# Mutational analysis of a minibinder against a Sphaerochaeta cupin domain

The surface that the binder covers on its target, a cupin domain-containing protein from Sphaerochaeta, is made of short stretches of β-strand and the loops beside them. It presents nonpolar side chains, including proline, isoleucine and valine, together with exposed backbone groups and a glutamate. The binder is an 88-residue minibinder that meets this surface with its second and third strands and its second helix.

Target sequence: MNKLNYDDTTEITMAPGVSRRVLSHTPELMLVEVTFASGAIVPVHSHPHQQISYIKAGRFSFTNKGESEEAGPGDSLAFASNVEHGVSCLEDGVVLDCFTPAREDFL

Starting binder sequence: GITVIRLPVIEATLEEAMRFVRRELKAQPKDAELRTDYEYAPGSLTFILRRGNLTIRVKLRAKRKATLRRMVRRFYEFVIRLRKELEQ

The predicted pose of the binder on its target:
């Protein structure tokens, strides 16, 4: 068991009003906390890593394949490899992203 | 392979940039898929738009974080609308 203390994580700005913290990870799995201010955007992008996004707090609009879905606390979304997605924050919030394999570009 | 087209640096309003992007991407083959990405650096965010053999990079800059955030949101919304327009 390898516990990571939250206070030892590093906050990195990834877009205006959006920051991430890499939490526990192995080569095959990575958990990331993403914190959004209301009105902030992660523009549409893609990556080879599969992703699950879990809404811990706030309200968001996720765009995938030209469609948009609102999501709030307790909701989750899954994105297959290389699927384009974008995120618009509607109310200050936190999203937990799980990736497989780990996002080495975050390390 | 991938062809990268770098446009000359031109001072433009956000509206002028949107008009340019719409025109250039609509001129690409009808069945070409629009793919997008972005790059962030302090004070700027660049949208990267690819369709057919064309790559357009739109760098948004502002001194104030709130101003940059609003510009990014407006351009993001524009890209979503443009994608729907191109897929008809």
């Amino acid at each position: 068991m390898n516990k990571l203390n939250y206070d030892d994580t590093t906050e990195i700005t990834m877009a205006p009003g959006v920051s991430r913290r890499v939490l526990s990870h192995t080569p095959e799995l990575m958990l990331v906390e993403v914190t959004f201010a209301s009105g902030a955007i992660v523009p549409v992008h893609s990556h080879p890593h599969q992703q699950i996004s879990y809404i811990k707090a706030g309200r968001f609009s996720f765009t995938n394949k030209g469609e948009s879905e609102e999501a709030g606390p307790g909701d989750s979304l899954a994105f297959a490899s290389n699927v384009e997605h974008g995120v618009s924050c509607l109310e200050d919030g936190v999203v937990l992203d799980c990736f497989t394999p780990a996002r080495e570009d975050f390390l | 392979g991938i062809t990268v087209i770098r446009l000359p640096v031109i001072e433009a309003t956000l509206e002028e940039a949107m008009r340019f992007v719409r025109r250039e991407l609509k001129a690409q083959p009808k069945d070409a898929e629009l793919r997008t990405d972005y790059e962030y650096a302090p004070g700027s965010l660049t949208f990267i738009l690819r369709r057919g053999n064309l790559t357009i990079r739109v760098k948004l800059r502002a001194k104030r974080k709130a101003t940059l955030r609003r510009m990014v949101r407006r351009f993001y919304e524009f890209v979503i609308r443009l994608r729907k327009e191109l897929e008809q």

Every structure and every effect on binding described here is predicted by computation, not measured. Each mutant is made from, and compared with, the best design up to that point, called the parent. All mutations are in the binder.

## Tyr38Phe and Tyr76Asn

The first mutant replaces two tyrosines. Tyr38, on the second strand, lies against target Val42, Pro43 and His45. Tyr76, on the second helix, covers target Ile41, Pro43 and Gly86 and hydrogen-bonds to Thr63.

The predicted effect is roughly neutral, and the starting design remains the parent. Phe38 keeps the same partners, while Asn76 retains target Ile41 and Pro43 and bonds to the backbone of Val44. Elsewhere, binder Val79 and Ile80 reach target Val44, but binder Arg35 loses its salt bridge to target Glu84. These gains and losses may offset one another.

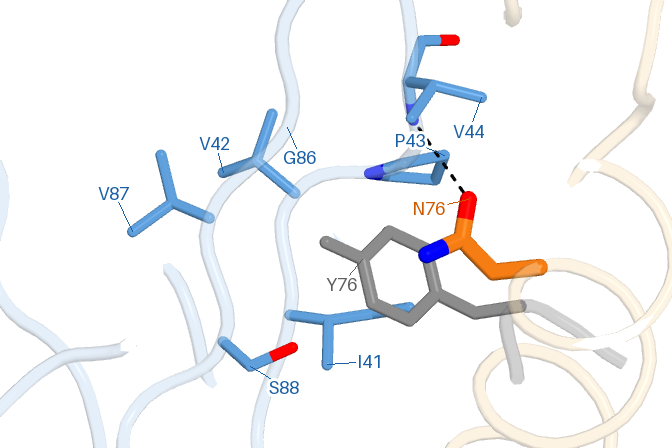
Tyr76Asn, with the old side chain in gray, the new one in orange, and target residues including Ile41, Pro43 and Val44 in blue. Here and below, any dashes link polar atoms that lie close in one sampled model; the text follows the consensus of the predictions, so the two can differ.

## Thr36His and Lys84Thr

Thr36, on the second strand, hydrogen-bonds to the backbone of target Val44 and uses its own backbone to bond to target Glu84. Binder Lys84, on the second helix, only grazes target Gly66.

Together the mutations have a strongly negative predicted effect, and the mutant cannot be placed reliably on the target. A bulky histidine disrupting the short-range bonds of Thr36 is the likelier cause, although the pair does not separate the two changes.

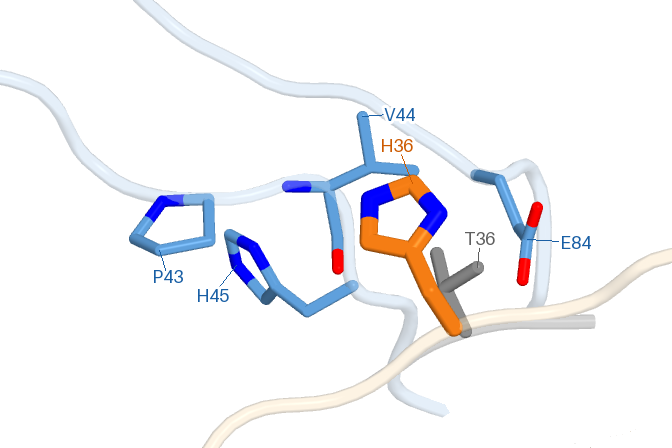
Thr36His laid onto the parent's pose, beside target Val44, His45 and Glu84.

## Leu68Phe

Leu68, on the second helix, rests against Pro16 in a target loop. Exchanging it for phenylalanine is strongly negative in its predicted effect, and no dependable model of the complex emerges. Aromatic rings often pair well with proline, so the difficulty is probably one of shape: a larger, rigid ring may not fit where the branched leucine does.

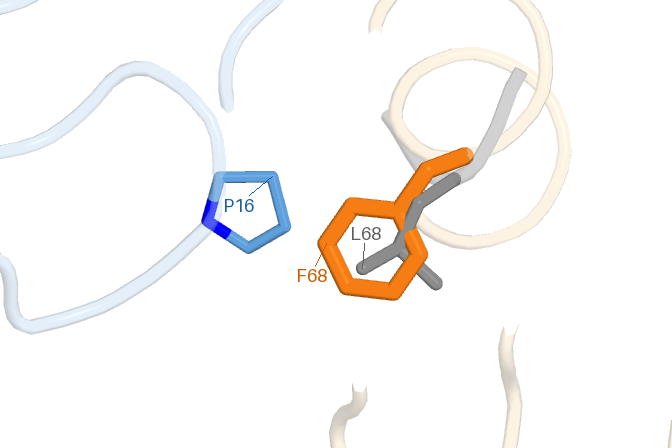
Leu68Phe superimposed on the parent's pose, next to target Pro16.

## Val72Ala

One turn further along the helix, Val72 contacts target Ile41. Trimming it to alanine has a positive predicted effect, and this mutant becomes the parent.

Ala72 still touches target Ile41, while binder Leu45, on the third strand, shifts from target Ala15 to Pro16. The smaller side chain may let the helix settle more comfortably over the isoleucine. Alanine also favors helical structure more than β-branched valine does, which could contribute.

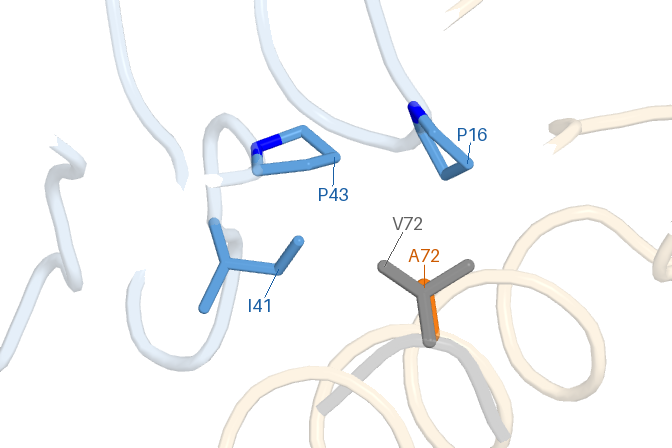
Val72Ala with target Pro16, Ile41 and Pro43.

## Arg69Ser

Arg69 extends from the second helix across target Pro16, Gly39 and Ala40. With serine in its place, the predicted effect is strongly negative and the binding arrangement becomes uncertain. The arginine has no salt bridge to the target in the parent, so its value may lie in a long side chain that can cover these small residues, which serine is too short to do.

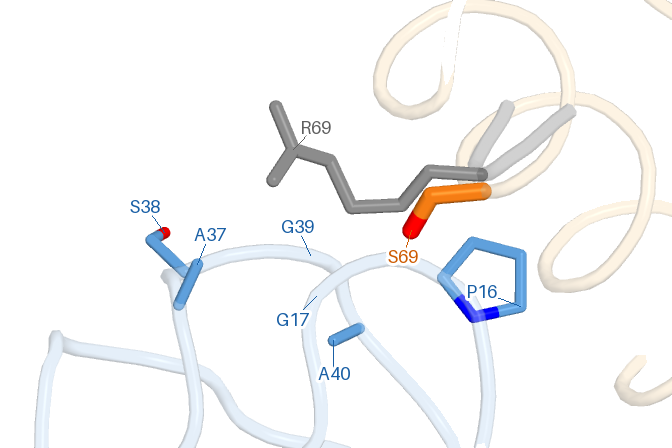
Arg69Ser with target residues including Pro16, Gly39 and Ala40.

## Tyr38Phe and Tyr76Lys

In the current parent, Tyr38 still lies on target Val42, Pro43 and His45. Tyr76 now contacts target Ile41, Val42, Pro43 and Gly86 and bonds to the backbone of Val87.

The prediction for the double mutant is strongly negative, with no well-defined complex. Because Tyr38Phe was also present in the neutral first mutant, suspicion falls on Lys76, which would bring a charge into a largely nonpolar patch.

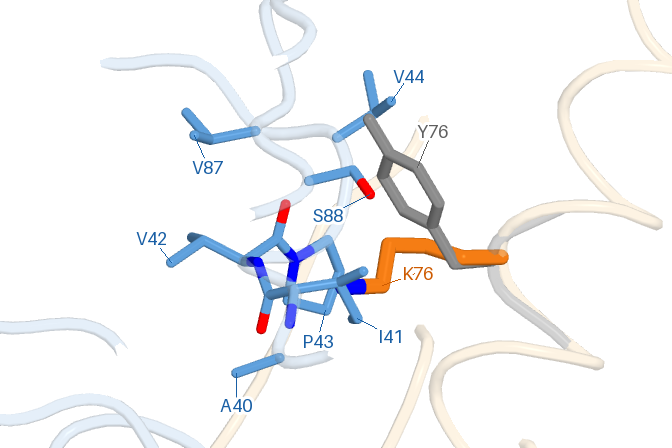
Tyr76Lys laid onto the parent's pose, among target Ile41, Val42, Pro43 and Val87.

## Tyr40Val

Tyr40, on the second strand, spans the target segment of Thr13, Met14, Ala15 and Pro16. Valine here makes little predicted difference and is not carried forward. Val40 reaches only target Met14, and binder Arg69 loses its contact with target Pro16. Since so much contact can be given up, the tyrosine's broad coverage seems to contribute less than its size suggests.

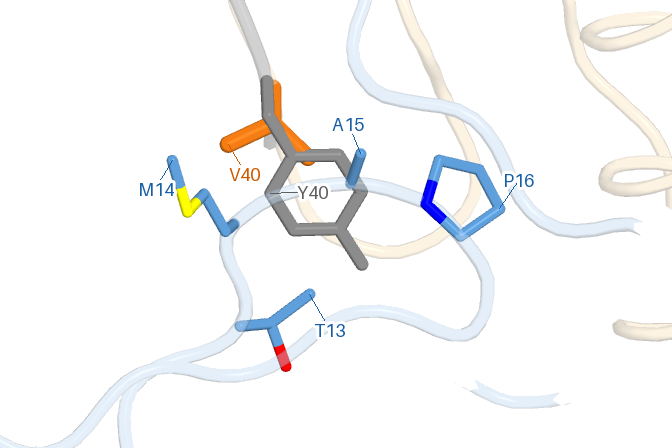
Tyr40Val beside target Thr13, Met14, Ala15 and Pro16.

## Arg73Leu

Arg73, on the second helix, leans on target Gly39 and Ile41. A large negative effect is predicted when it becomes leucine, and the binder no longer adopts a convincing position. Although leucine is a natural partner for isoleucine, it is shorter and more branched than arginine. This site may need a flexible chain that lies along the target and leaves a polar tip in water.

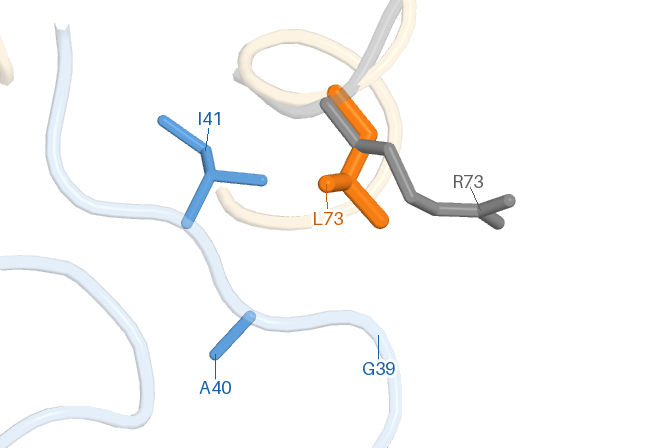
Arg73Leu superimposed on the parent's pose, near target Gly39, Ala40 and Ile41.

## Asp37Lys

Asp37, on the second strand, has only glancing contact with target Val44 and His45. Reversing its charge with lysine gives a negative predicted effect. Lys37 brushes the same two residues just as lightly, so the contacts do not explain the result.

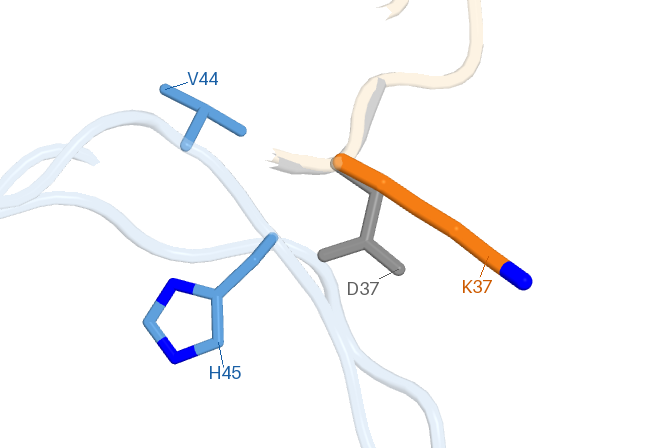
Asp37Lys with target Val44 and His45.

## Tyr76Phe

This mutation removes the hydroxyl with which Tyr76 bonds to the backbone of target Val87, leaving the ring that covers Ile41, Val42, Pro43 and Gly86. The predicted effect is negligible, and the parent keeps its tyrosine.

Phe76 preserves those ring contacts and adds target Ser88, while binder Arg83 gains a contact with target Lys65. The hydrogen bond appears to be dispensable, or else the added packing makes up for it.

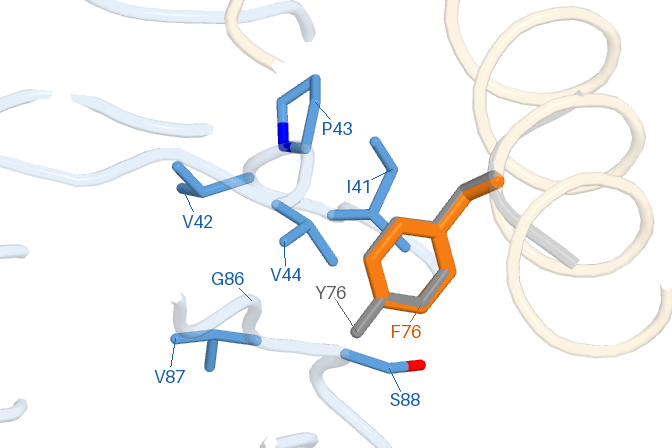
Tyr76Phe with target residues including Ile41, Pro43, Val87 and Ser88.

## Arg69Met and Tyr76Leu

Two helix residues change together: Arg69, which covers target Pro16, Gly39 and Ala40, and Tyr76, which occupies the patch around target Ile41 and Pro43. Their combined predicted effect is strongly negative, and the mutant's placement is unresolved. Methionine lacks the arginine's charged head, and leucine lacks the tyrosine's flat ring and hydroxyl. Either loss, or both, could be responsible.

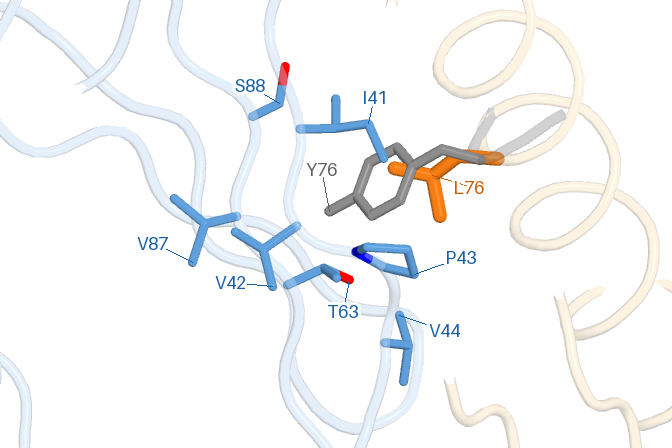
Tyr76Leu laid onto the parent's pose, with target residues including Ile41, Pro43 and Thr63.

## Tyr38Phe

Here Tyr38, which faces target Val42, Pro43 and His45, loses its hydroxyl with no accompanying mutation. The predicted effect is positive, and Phe38 joins Ala72 in the new parent.

The contacts are unchanged and offer no direct explanation, though the hydroxyl may have been costly to bury without a bonding partner. This result also clarifies the earlier pairs. It implicates Lys76 in the strongly negative mutant made from the same parent, and more tentatively suggests that Asn76 masked a benefit in the first mutant.

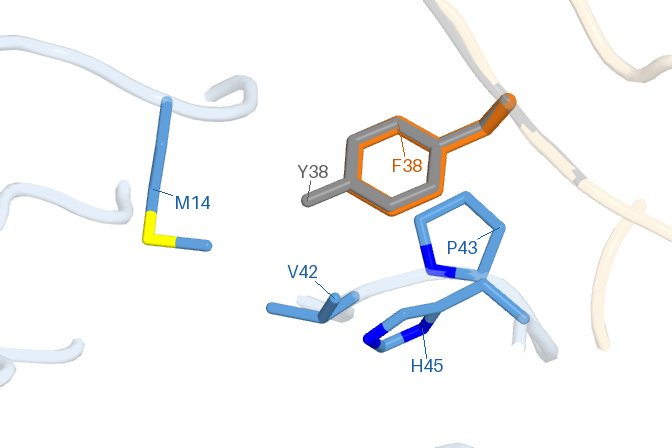
Tyr38Phe with target Met14, Val42, Pro43 and His45.

## Phe38Thr

The newly installed Phe38, set against target Val42, Pro43 and His45, is next changed to threonine. The effect on predicted binding is strongly negative, leaving no trustworthy arrangement of the two chains. A small polar side chain probably cannot span a surface that both tyrosine and phenylalanine cover with a ring.

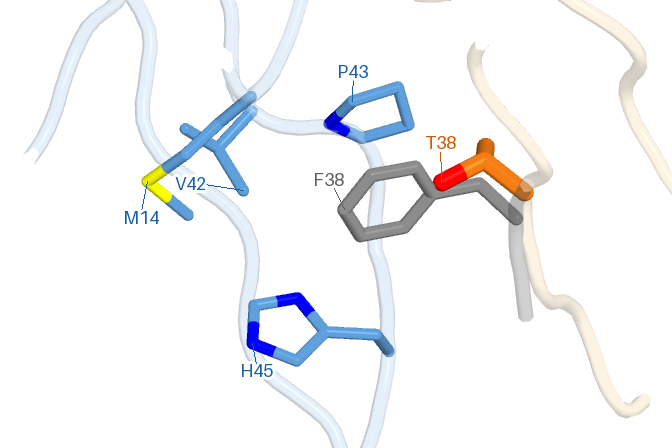
Phe38Thr with target Met14, Val42, Pro43 and His45.

## Tyr40Arg and Ile80Gly

Tyr40 lies along target Thr13 to Pro16, and Ile80, on the second helix, touches target Thr63. Mutating both produces a strongly negative predicted effect, with no reliable contacts to inspect. Glycine removes a packing side chain and tends to destabilize helices, while arginine brings charge to a mostly nonpolar segment. Tolerance of valine at binder position 40 need not extend to arginine, so neither mutation can be singled out.

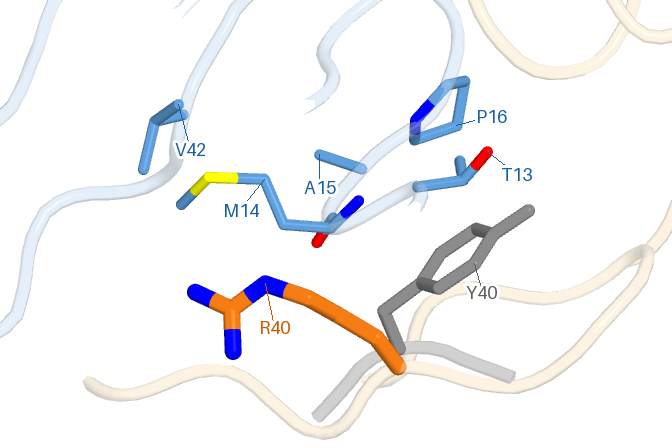
Tyr40Arg superimposed on the parent's pose, beside target Thr13 to Pro16 and Val42.

## Thr36Lys

Thr36, which hydrogen-bonds to target Val44 and Glu84, now changes alone, to lysine. The predicted effect is large and negative, and the model settles on no clear binding mode.

Lysine could in principle pair with the target's glutamate, but it cannot supply a hydroxyl close to the main chain. Both replacements tried at this position are larger than threonine and lack that group, which suggests that compact hydrogen-bond geometry matters more here than complementary charge.

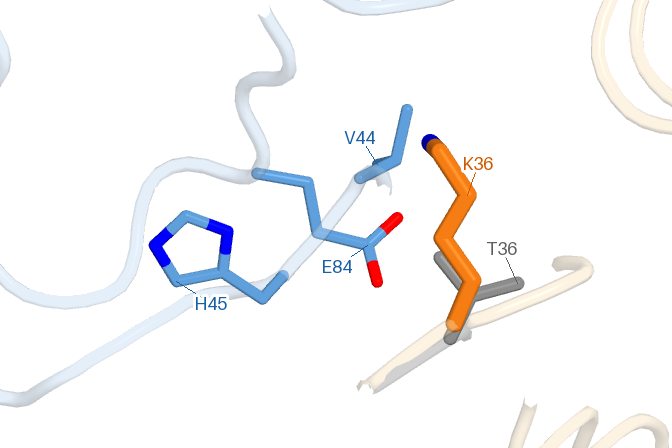
Thr36Lys laid onto the parent's pose, near target Val44, His45 and Glu84.

## Arg6Tyr and Lys65Glu

Neither Arg6, on the first strand, nor Lys65, on the second helix, makes a persistent contact with the target. The pair of mutations has a positive predicted effect, and both are carried forward.

Tyr6 likewise forms no lasting contact, but Glu65 lies against target Pro16 and hydrogen-bonds to the backbone of Gly17. A hydrogen bond between binder Tyr76 and target Thr63 is lost. A carboxylate is well suited to accepting a bond from a loop's exposed amide, making Glu65 the more plausible source of the gain, although an indirect contribution from Tyr6 cannot be excluded.

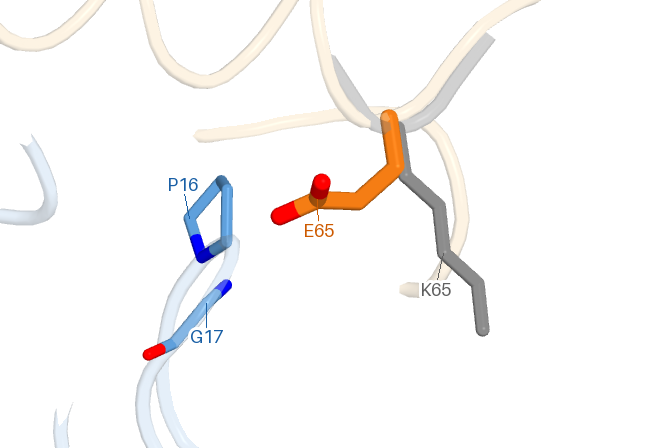
Lys65Glu with target Pro16 and Gly17.

## Arg6Tyr, Tyr38Phe, Lys65Glu and Val72Ala together

The best design overall carries these four mutations. Relative to the starting binder, their predicted effect is strongly positive, and the interface is modelled with confidence.

Final binder sequence: GITVIYLPVIEATLEEAMRFVRRELKAQPKDAELRTDFEYAPGSLTFILRRGNLTIRVKLRAKREATLRRMARRFYEFVIRLRKELEQ

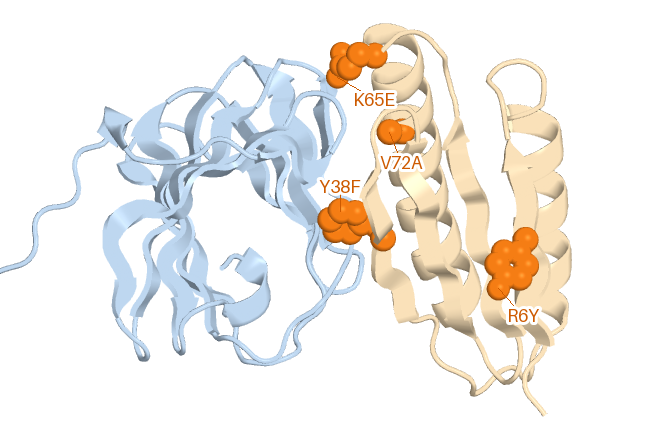
The whole final complex, with the target in pale blue, the binder in pale orange, and the side chains that differ from the start as orange spheres.

On the binder's sheet, the predictions favor threonine at position 36, bonded to target Val44 and Glu84, and an aromatic ring at position 38, preferably phenylalanine, over target Val42, Pro43 and His45. Binder position 40 accepts either tyrosine or valine. Binder Leu45 and Phe47 add nonpolar contact around target Pro43, though neither is varied here.

On the binder's helix, they favor leucine at position 68 against target Pro16, a small alanine at 72 against target Ile41, and long arginines at 69 and 73 beside target Gly39. Position 76 is served about equally by tyrosine or phenylalanine. Glutamate at 65 extends the interface to the backbone of target Gly17, although its benefit is seen only alongside Tyr6. Binder Ile80 on target Thr63 and the salt bridge from binder Arg83 to target Glu84 complete the modelled interface, with their individual worth untested.

The predictions disfavor bulky replacements at binder positions 36 and 68, loss of the ring at 38, shorter side chains at 69 and 73, and lysine at 37 or 76. Added hydrophobic character is not enough in itself: this surface appears to prefer side chains closely fitted to its prolines and isoleucine, with polar groups placed where its backbone is exposed.